The target is a chitin-binding protein from Amycolatopsis arida: MKTRMAGLWQAAQRDNRFTMNVYDQALHGADYYLVYITRQGFDPTRQSLRWSDFELVEEVGRTAPANNTRIDVDAGTRTGRHIVYTIWQASHMDQSYYLCSDVTFSGRR

The starting binder is a nanobody: DVQLQASGGGSVQAGGSLRLSCVASQNISSFHVVGWYRQVPGSQRERVALIYKGKPDYAGSVEGRFTISRDNAKNSIYLQMNNLKPEDSAVYYCRATRVLDYWGQGTQVTVSS

Structure prediction before any mutation:
């Protein structure tokens, strides 16, 4: 994967259980969401991201169109800087959205 | 990297059946979503069927006629297509997702009335 979304380097400090909001202005809906977080020990300053750096932490199935969809995420025992990477498969065909956030986890669940 | 090889397309008369196969170069049990999409010239690809968390999900236009399945031992994804209609004519692509998306090369299905 070579593409990164601009502006996703907003490092937010979060508790390890958090709610992510997906804003869907065009009311696409979703066939599924897959939420990945980097493994503990990943260093974002060293190397380009690889699929092996990510672990699946949350899955949400088909979702009706709504402007806001809340996804509860549990980062487990992770601490420090991580990337949260979400695949949103719109209900329209061949239209996938890749959402990246730079997050610092406190370790508090 | 992962390669997907689609096969099983062909020409049939309306009411007929075909079974599409998609063989992966790596163990498909590690993919979080697998599925089939189809495309007619001039249109975007559309979802036909997918398996998510072991549960199939079908487009309304094919529900009851098509069955998606996977065989992890053979690294294969299948689409059984029954009671085919001329509007099912398209190139069918398999897809598998694990952080990255992987697509097959397509197999043509042509249904004549």
């Amino acid at each position: 994967m070579k593409t990164r979304m601009a502006g996703l380097w907003q490092a937010a400090q979060r508790d390890n259980r958090f709610t992510m909001n997906v804003y869907d202005q065009a009311l696409h809906g979703a066939d599924y969401y897959l939420v990945y977080i980097t493994r503990q020990g990943f260093d974002p300053t060293r190397q380009s991201l690889r699929w092996s750096d990510f672990e699946l932490v949350e899955e949400v199935g088909r979702t009706a169109p709504a402007n806001n969809t809340r996804i509860d995420v549990d980062a487990g025992t992770r601490t420090g800087r991580h990337i949260v990477y979400t695949i949103w498969q719109a209900s329209h065909m061949d239209q996938s959205y890749y959402l990246c956030s730079d997050v610092t986890f406190s370790g508090r669940r | 990297d992962v390669q997907l090889q689609a096969s099983g397309g062909g020409s049939v008369q309306a009411g007929g059946s075909l079974r599409l196969s998609c063989v992966a170069s790596q163990n498909i049990s590690s993919f979080h979503v697998v599925g089939w999409y189809r495309q007619v010239p001039g249109s975007q690809r559309e979802r036909v069927a997918l398996i998510y968390k072991g549960k199939p999900d079908y487009a309304g236009s094919v529900e009851g006629r098509f069955t998606i399945s996977r065989d992890n031992a053979k690294n294969s994804i299948y689409l059984q297509m029954n009671n085919l209609k001329p509007e099912d004519s398209a190139v069918y692509y398999c897809r598998a997702t694990r952080v990255l998306d992987y697509w097959g090369q397509g197999t043509q299905v042509t249904v004549s009335s």

The site is mostly strand, with exposed hydrophobic side chains (Y32, L34, Y36, F54, L56, Y85, I87), W51 from a helix, and charges at D31, E59, R62 and D94. The nanobody meets it with all three CDRs and some framework. Numbering is sequential along each chain, not by an antibody scheme, and every mutation is in the binder. Binding has not been measured; structures and outcomes alike are computed. Each step modifies the baseline, the best design so far.

With H32F, Y52T and L100W, the nanobody is predicted to bind more loosely. In CDR1, F32 still packs on target L34, Y36 and L56 but cannot make the histidine's hydrogen bond to Y36. In CDR2, T52 keeps target Y32 but loses the tyrosine's hydrogen bonds to the E59–G61 backbone. W100 in CDR3 lies on target W51 as the leucine did. The lost bonds may matter, but the mutations cannot be separated.

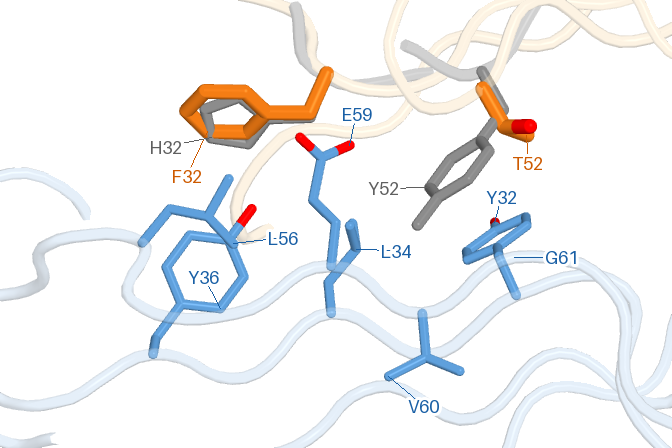
Y52T and H32F near target Y32, Y36 and E59–G61, with old side chains gray, new ones orange and target residues blue. Only one of the repeated predictions is pictured each time, with dashes for its possible hydrogen bonds; the discussion ignores those that don't recur across predictions.

V33M, L50F and D57N give a predicted decrease in binding. M33 in CDR1 loses target L34. In CDR2, F50 leaves target Y32 and only grazes D31, while neutral N57 gives up the salt bridge to target R62. Any of these could contribute.

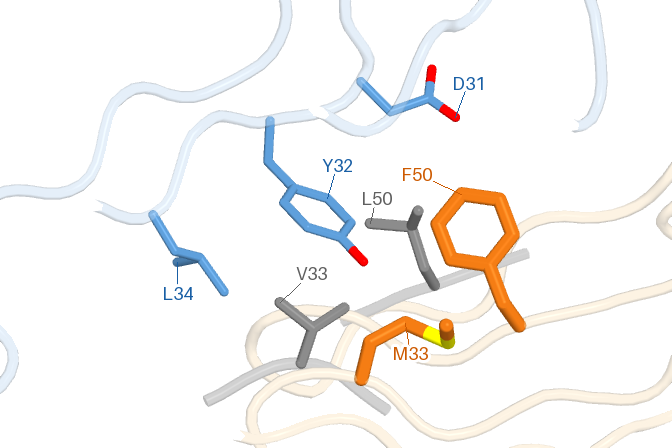
V33M and L50F beside target D31, Y32 and L34.

Against the baseline, R98Y loses on predicted affinity. This CDR3 arginine only brushes target Y36, and the tyrosine does little more, also grazing F54. Elsewhere, binder V33 loses target L34 and Y52 loses its bond to the E59 backbone, so the cost may be indirect.

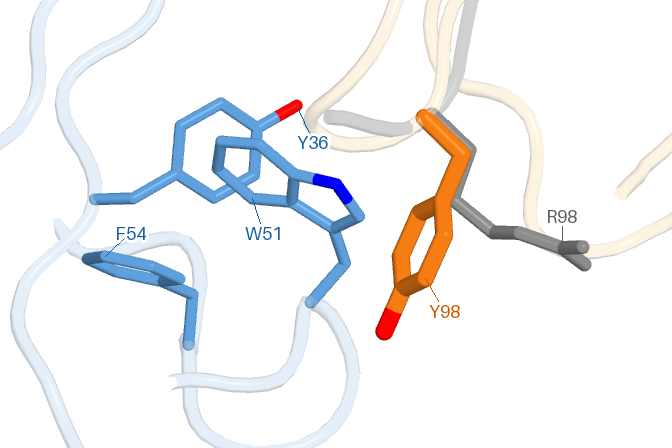
R98Y with target Y36, W51 and F54.

Under K53D, R95L and R98N, predicted binding is much worse, and the nanobody cannot be placed reliably. K53 in CDR2 had rested on target E59, which an aspartate would probably repel. R95 in CDR3 had hydrogen-bonded to target Q89 and S96, which a leucine side chain cannot do.

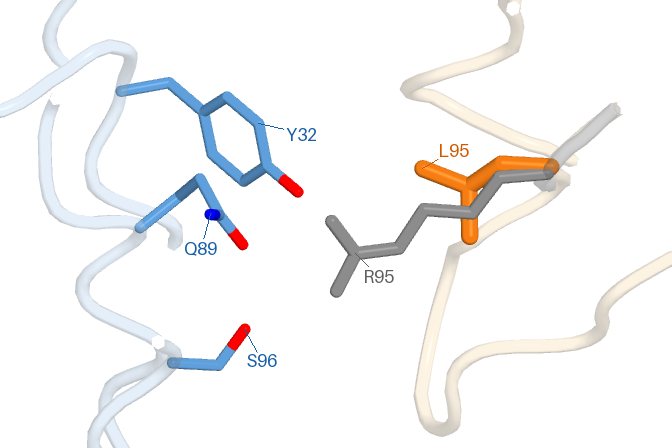
R95L near target Y32, Q89 and S96, with the variant overlaid on the baseline pose.

For H32D, predicted affinity rises, and this becomes the baseline. Like the histidine, the aspartate packs on target L34, Y36 and L56 and hydrogen-bonds to Y36. A carboxylate is a good acceptor for a tyrosine hydroxyl, but the contacts are too similar to explain the gain. In the framework, Q44 picks up target M93 and R47 stops packing on D31.

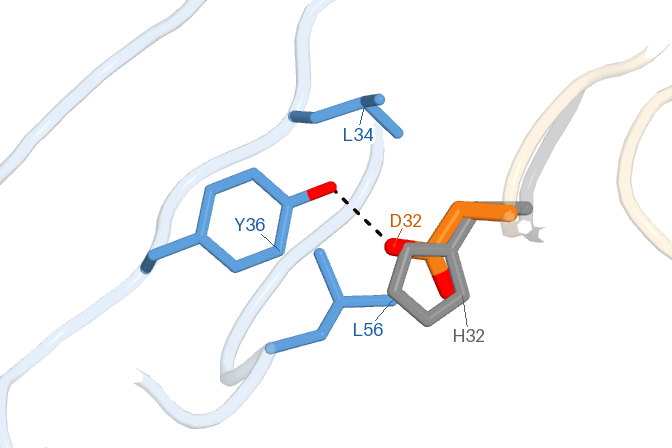
H32D with target L34, Y36 and L56.

With D32N, Y52F and T97V, the nanobody is expected to bind about as well as the baseline. N32 keeps the hydrogen bond to target Y36, though it packs only on L34. F52 covers the same surface as the tyrosine without bonding to the target backbone, which suggests those bonds are dispensable. V97 in CDR3, like the threonine, makes only glancing contact.

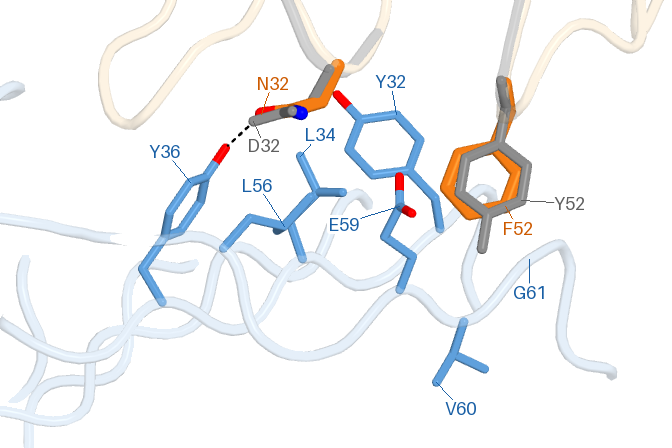
Y52F and D32N among target Y32, L34, Y36 and E59–G61.

D32M, V99F and L100M bring a large predicted decrease, with no dependable pose. In the baseline, CDR3's V99 nestles among target Y36, W51, F54 and Y85, its backbone bonded to both tyrosines. Phenylalanine may be too large there, and M32 also gives up the aspartate's bond to Y36.

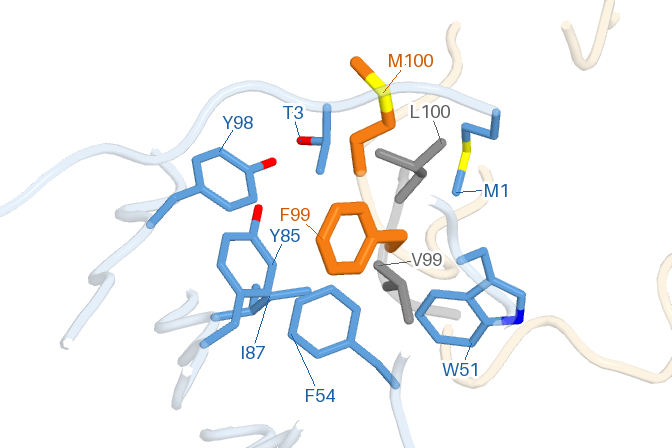
V99F and L100M near target W51, F54 and Y85.

The D32W, V99W and L100A variant loses heavily on predicted affinity and has no settled placement. Tryptophans replace both small residues that engage target Y36, so crowding is plausible. L100 had only skimmed target M1 and W51.

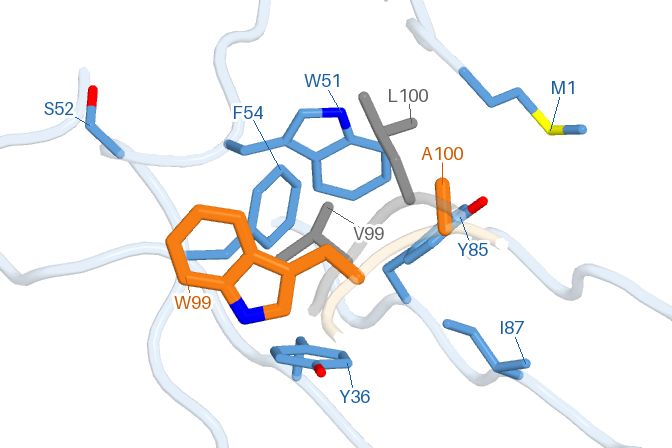
V99W and L100A near target Y36, W51, F54 and Y85.

Under V33L, V99W and L100A, modelled binding is much worse, again with an uncertain pose. D32 is intact this time, so its loss is not needed for such a drop. Bulk at binder position 99 is the common thread in these three steps, although position 100 always changes with it.

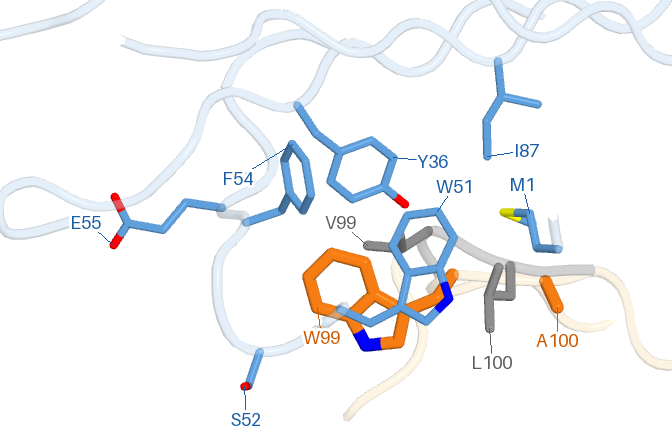
V99W and L100A beside target Y36, W51, F54 and E55.

For R98F, predicted affinity falls sharply. In this baseline, R98 hydrogen-bonds to the backbone of target F54. Phenylalanine cannot replace that bond and merely brushes target Y36.

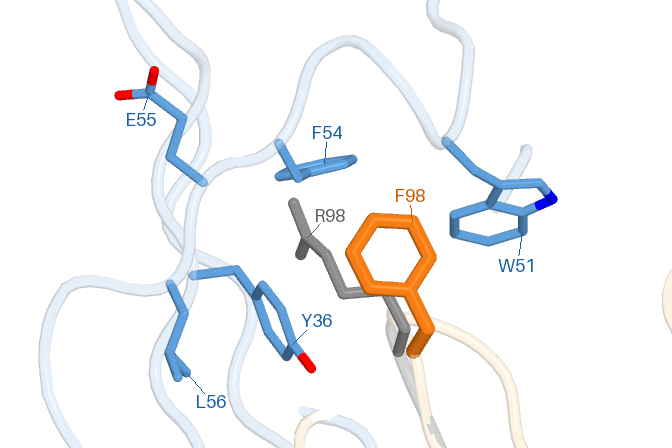
R98F with target Y36, F54 and L56.

With R98L, the nanobody is predicted to bind far more loosely. Leucine also loses the bond to target F54, so the trouble is not peculiar to rings. Arginine's long, charged side chain seems to suit this spot, though that bond cannot be the whole reason: R98Y was costly in a design that lacked it.

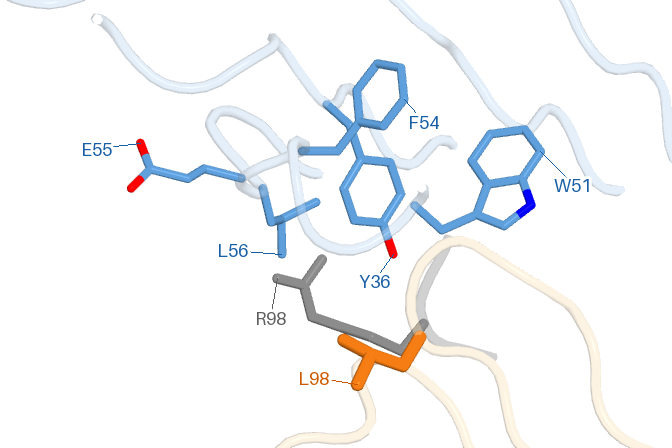
R98L with target Y36, F54 and L56.

D32V, V33I and T97D produce a large decrease in computed binding, and no pose is convincing. V32 cannot make the side-chain bond to target Y36, and D97 would put a charge beside target L34 and I87, where shedding water is probably costly. The effect of I33 cannot be read separately.

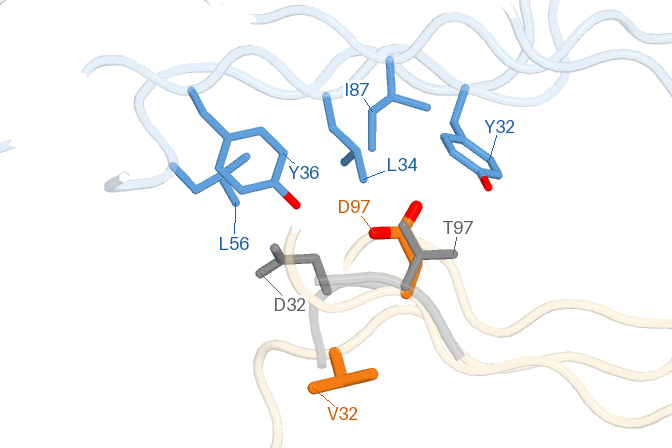
T97D and D32V near target L34, Y36 and I87, with the variant overlaid on the baseline pose.

Y52D loses by a wide margin on predicted affinity, leaving the placement unresolved. The tyrosine had lain against target Y32 and E59–G61. Since phenylalanine was tolerated, the likely problem is a negative charge next to target E59, rather than the missing hydroxyl.

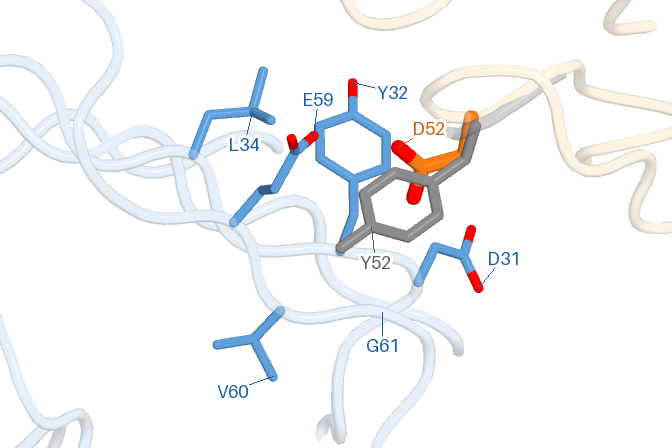
Y52D near target D31, Y32 and E59, with the variant overlaid on the baseline pose.

Under L50F, Y52T and D101R, predicted binding is essentially unaffected, and the baseline stays. F50 packs on target D31 and Y32, and T52 hydrogen-bonds to E59, so position 52 apparently needs no ring. R101 in CDR3 forms a salt bridge with target D94, but framework R45 loses its own, so one bridge simply replaces another.

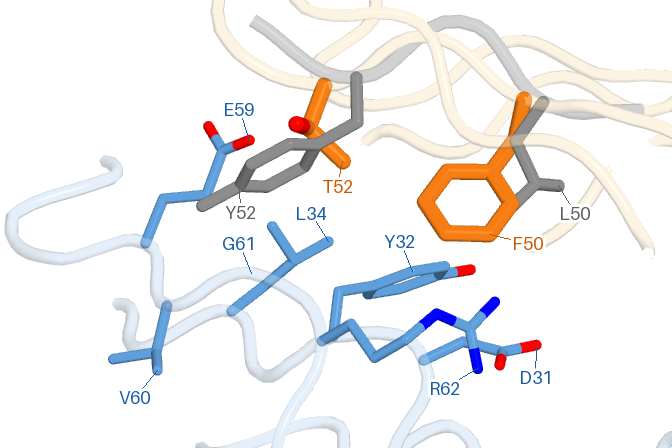
Y52T and L50F near target D31, Y32 and E59.

For T97Y, predicted affinity falls steeply, and no reliable pose emerges. The threonine sits just within reach of target Y32, L34, Y36 and I87. With valine tolerated here, the gap is probably too small for a ring.

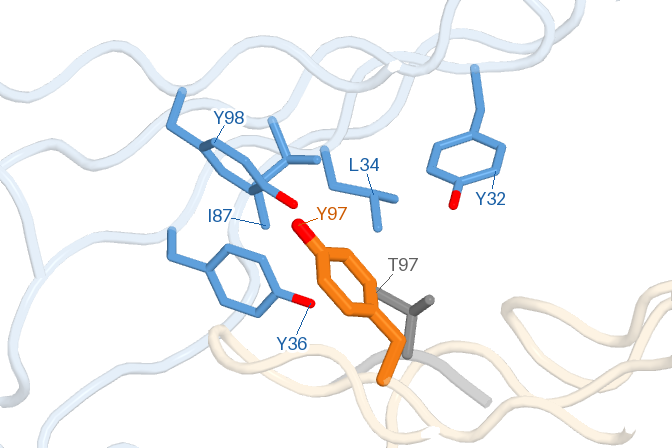
T97Y among target Y32, L34, Y36 and I87.

With V33I, Y52V and T97V, the nanobody is predicted to bind far more tightly, and all three are carried forward. I33 keeps target Y32 and L34, and V97 now packs properly on L34, a natural partner for a nonpolar side chain. V52 touches only target E59, while binder K53 gains a backbone hydrogen bond to E59 and R95 bonds to target Y32. V99's bond to target Y85 and D101's to target Y98 are lost. A closer fit around L34 is a reasonable reading, but no single mutation can take the credit.

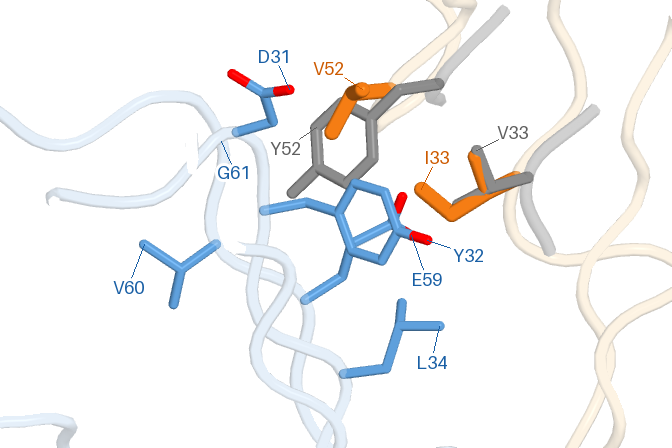
Y52V and V33I near target Y32, L34 and E59.

L50E, R95Y and L100I cause a large predicted decrease, and the nanobody docks differently. E50 leaves target Y32 for a salt bridge with R70, Y95 loses the arginine's bonds to target Y32, Q89 and S96, and I100 moves from target W51 to R14, F18 and S101. These new contacts belong to another pose and say little about the original site.

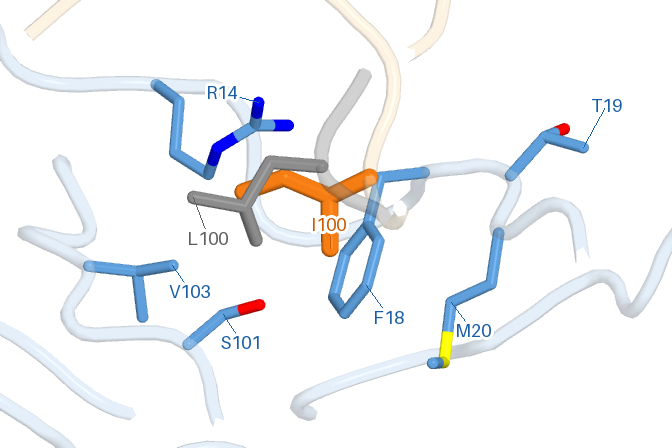
L100I near target R14, F18 and S101, with the earlier binder overlaid on the variant's pose.

The best design carries H32D, V33I, Y52V and T97V, has a confidently modelled interface, and is predicted to bind far better than the start: DVQLQASGGGSVQAGGSLRLSCVASQNISSFDIVGWYRQVPGSQRERVALIVKGKPDYAGSVEGRFTISRDNAKNSIYLQMNNLKPEDSAVYYCRAVRVLDYWGQGTQVTVSS

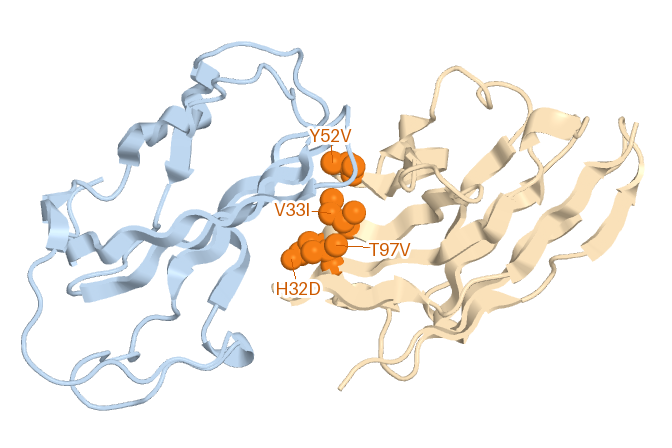
The final complex, target pale blue and binder pale orange, with side chains that differ from the start as orange spheres.

The predictions favor compact side chains against this target's hydrophobic strands: binder I33 and V97 on target L34, V99 in the aromatic cluster of Y36, W51, F54 and Y85, and L50 and L100 on target Y32 and W51 respectively. Binder position 32 does best with a small hydrogen-bonding partner for target Y36, preferably aspartate. Position 52 accepts varied uncharged residues, with valine in the best design.

Around that core, the favored design keeps binder R98 reaching the target F54 backbone, R95 bonded to target Y32, Q89 and S96, and K53 on target E59. Binder R45, R47 and D57 form salt bridges with target D94, D31 and R62, respectively. The clearest things to avoid, each tested alone, are replacing R98 with a hydrophobic or aromatic residue, an acid at 52 and a ring at 97. Bulk at 99, an acid at 53 or 97, and loss of R95 also look unfavorable, though that evidence comes only from combined mutations.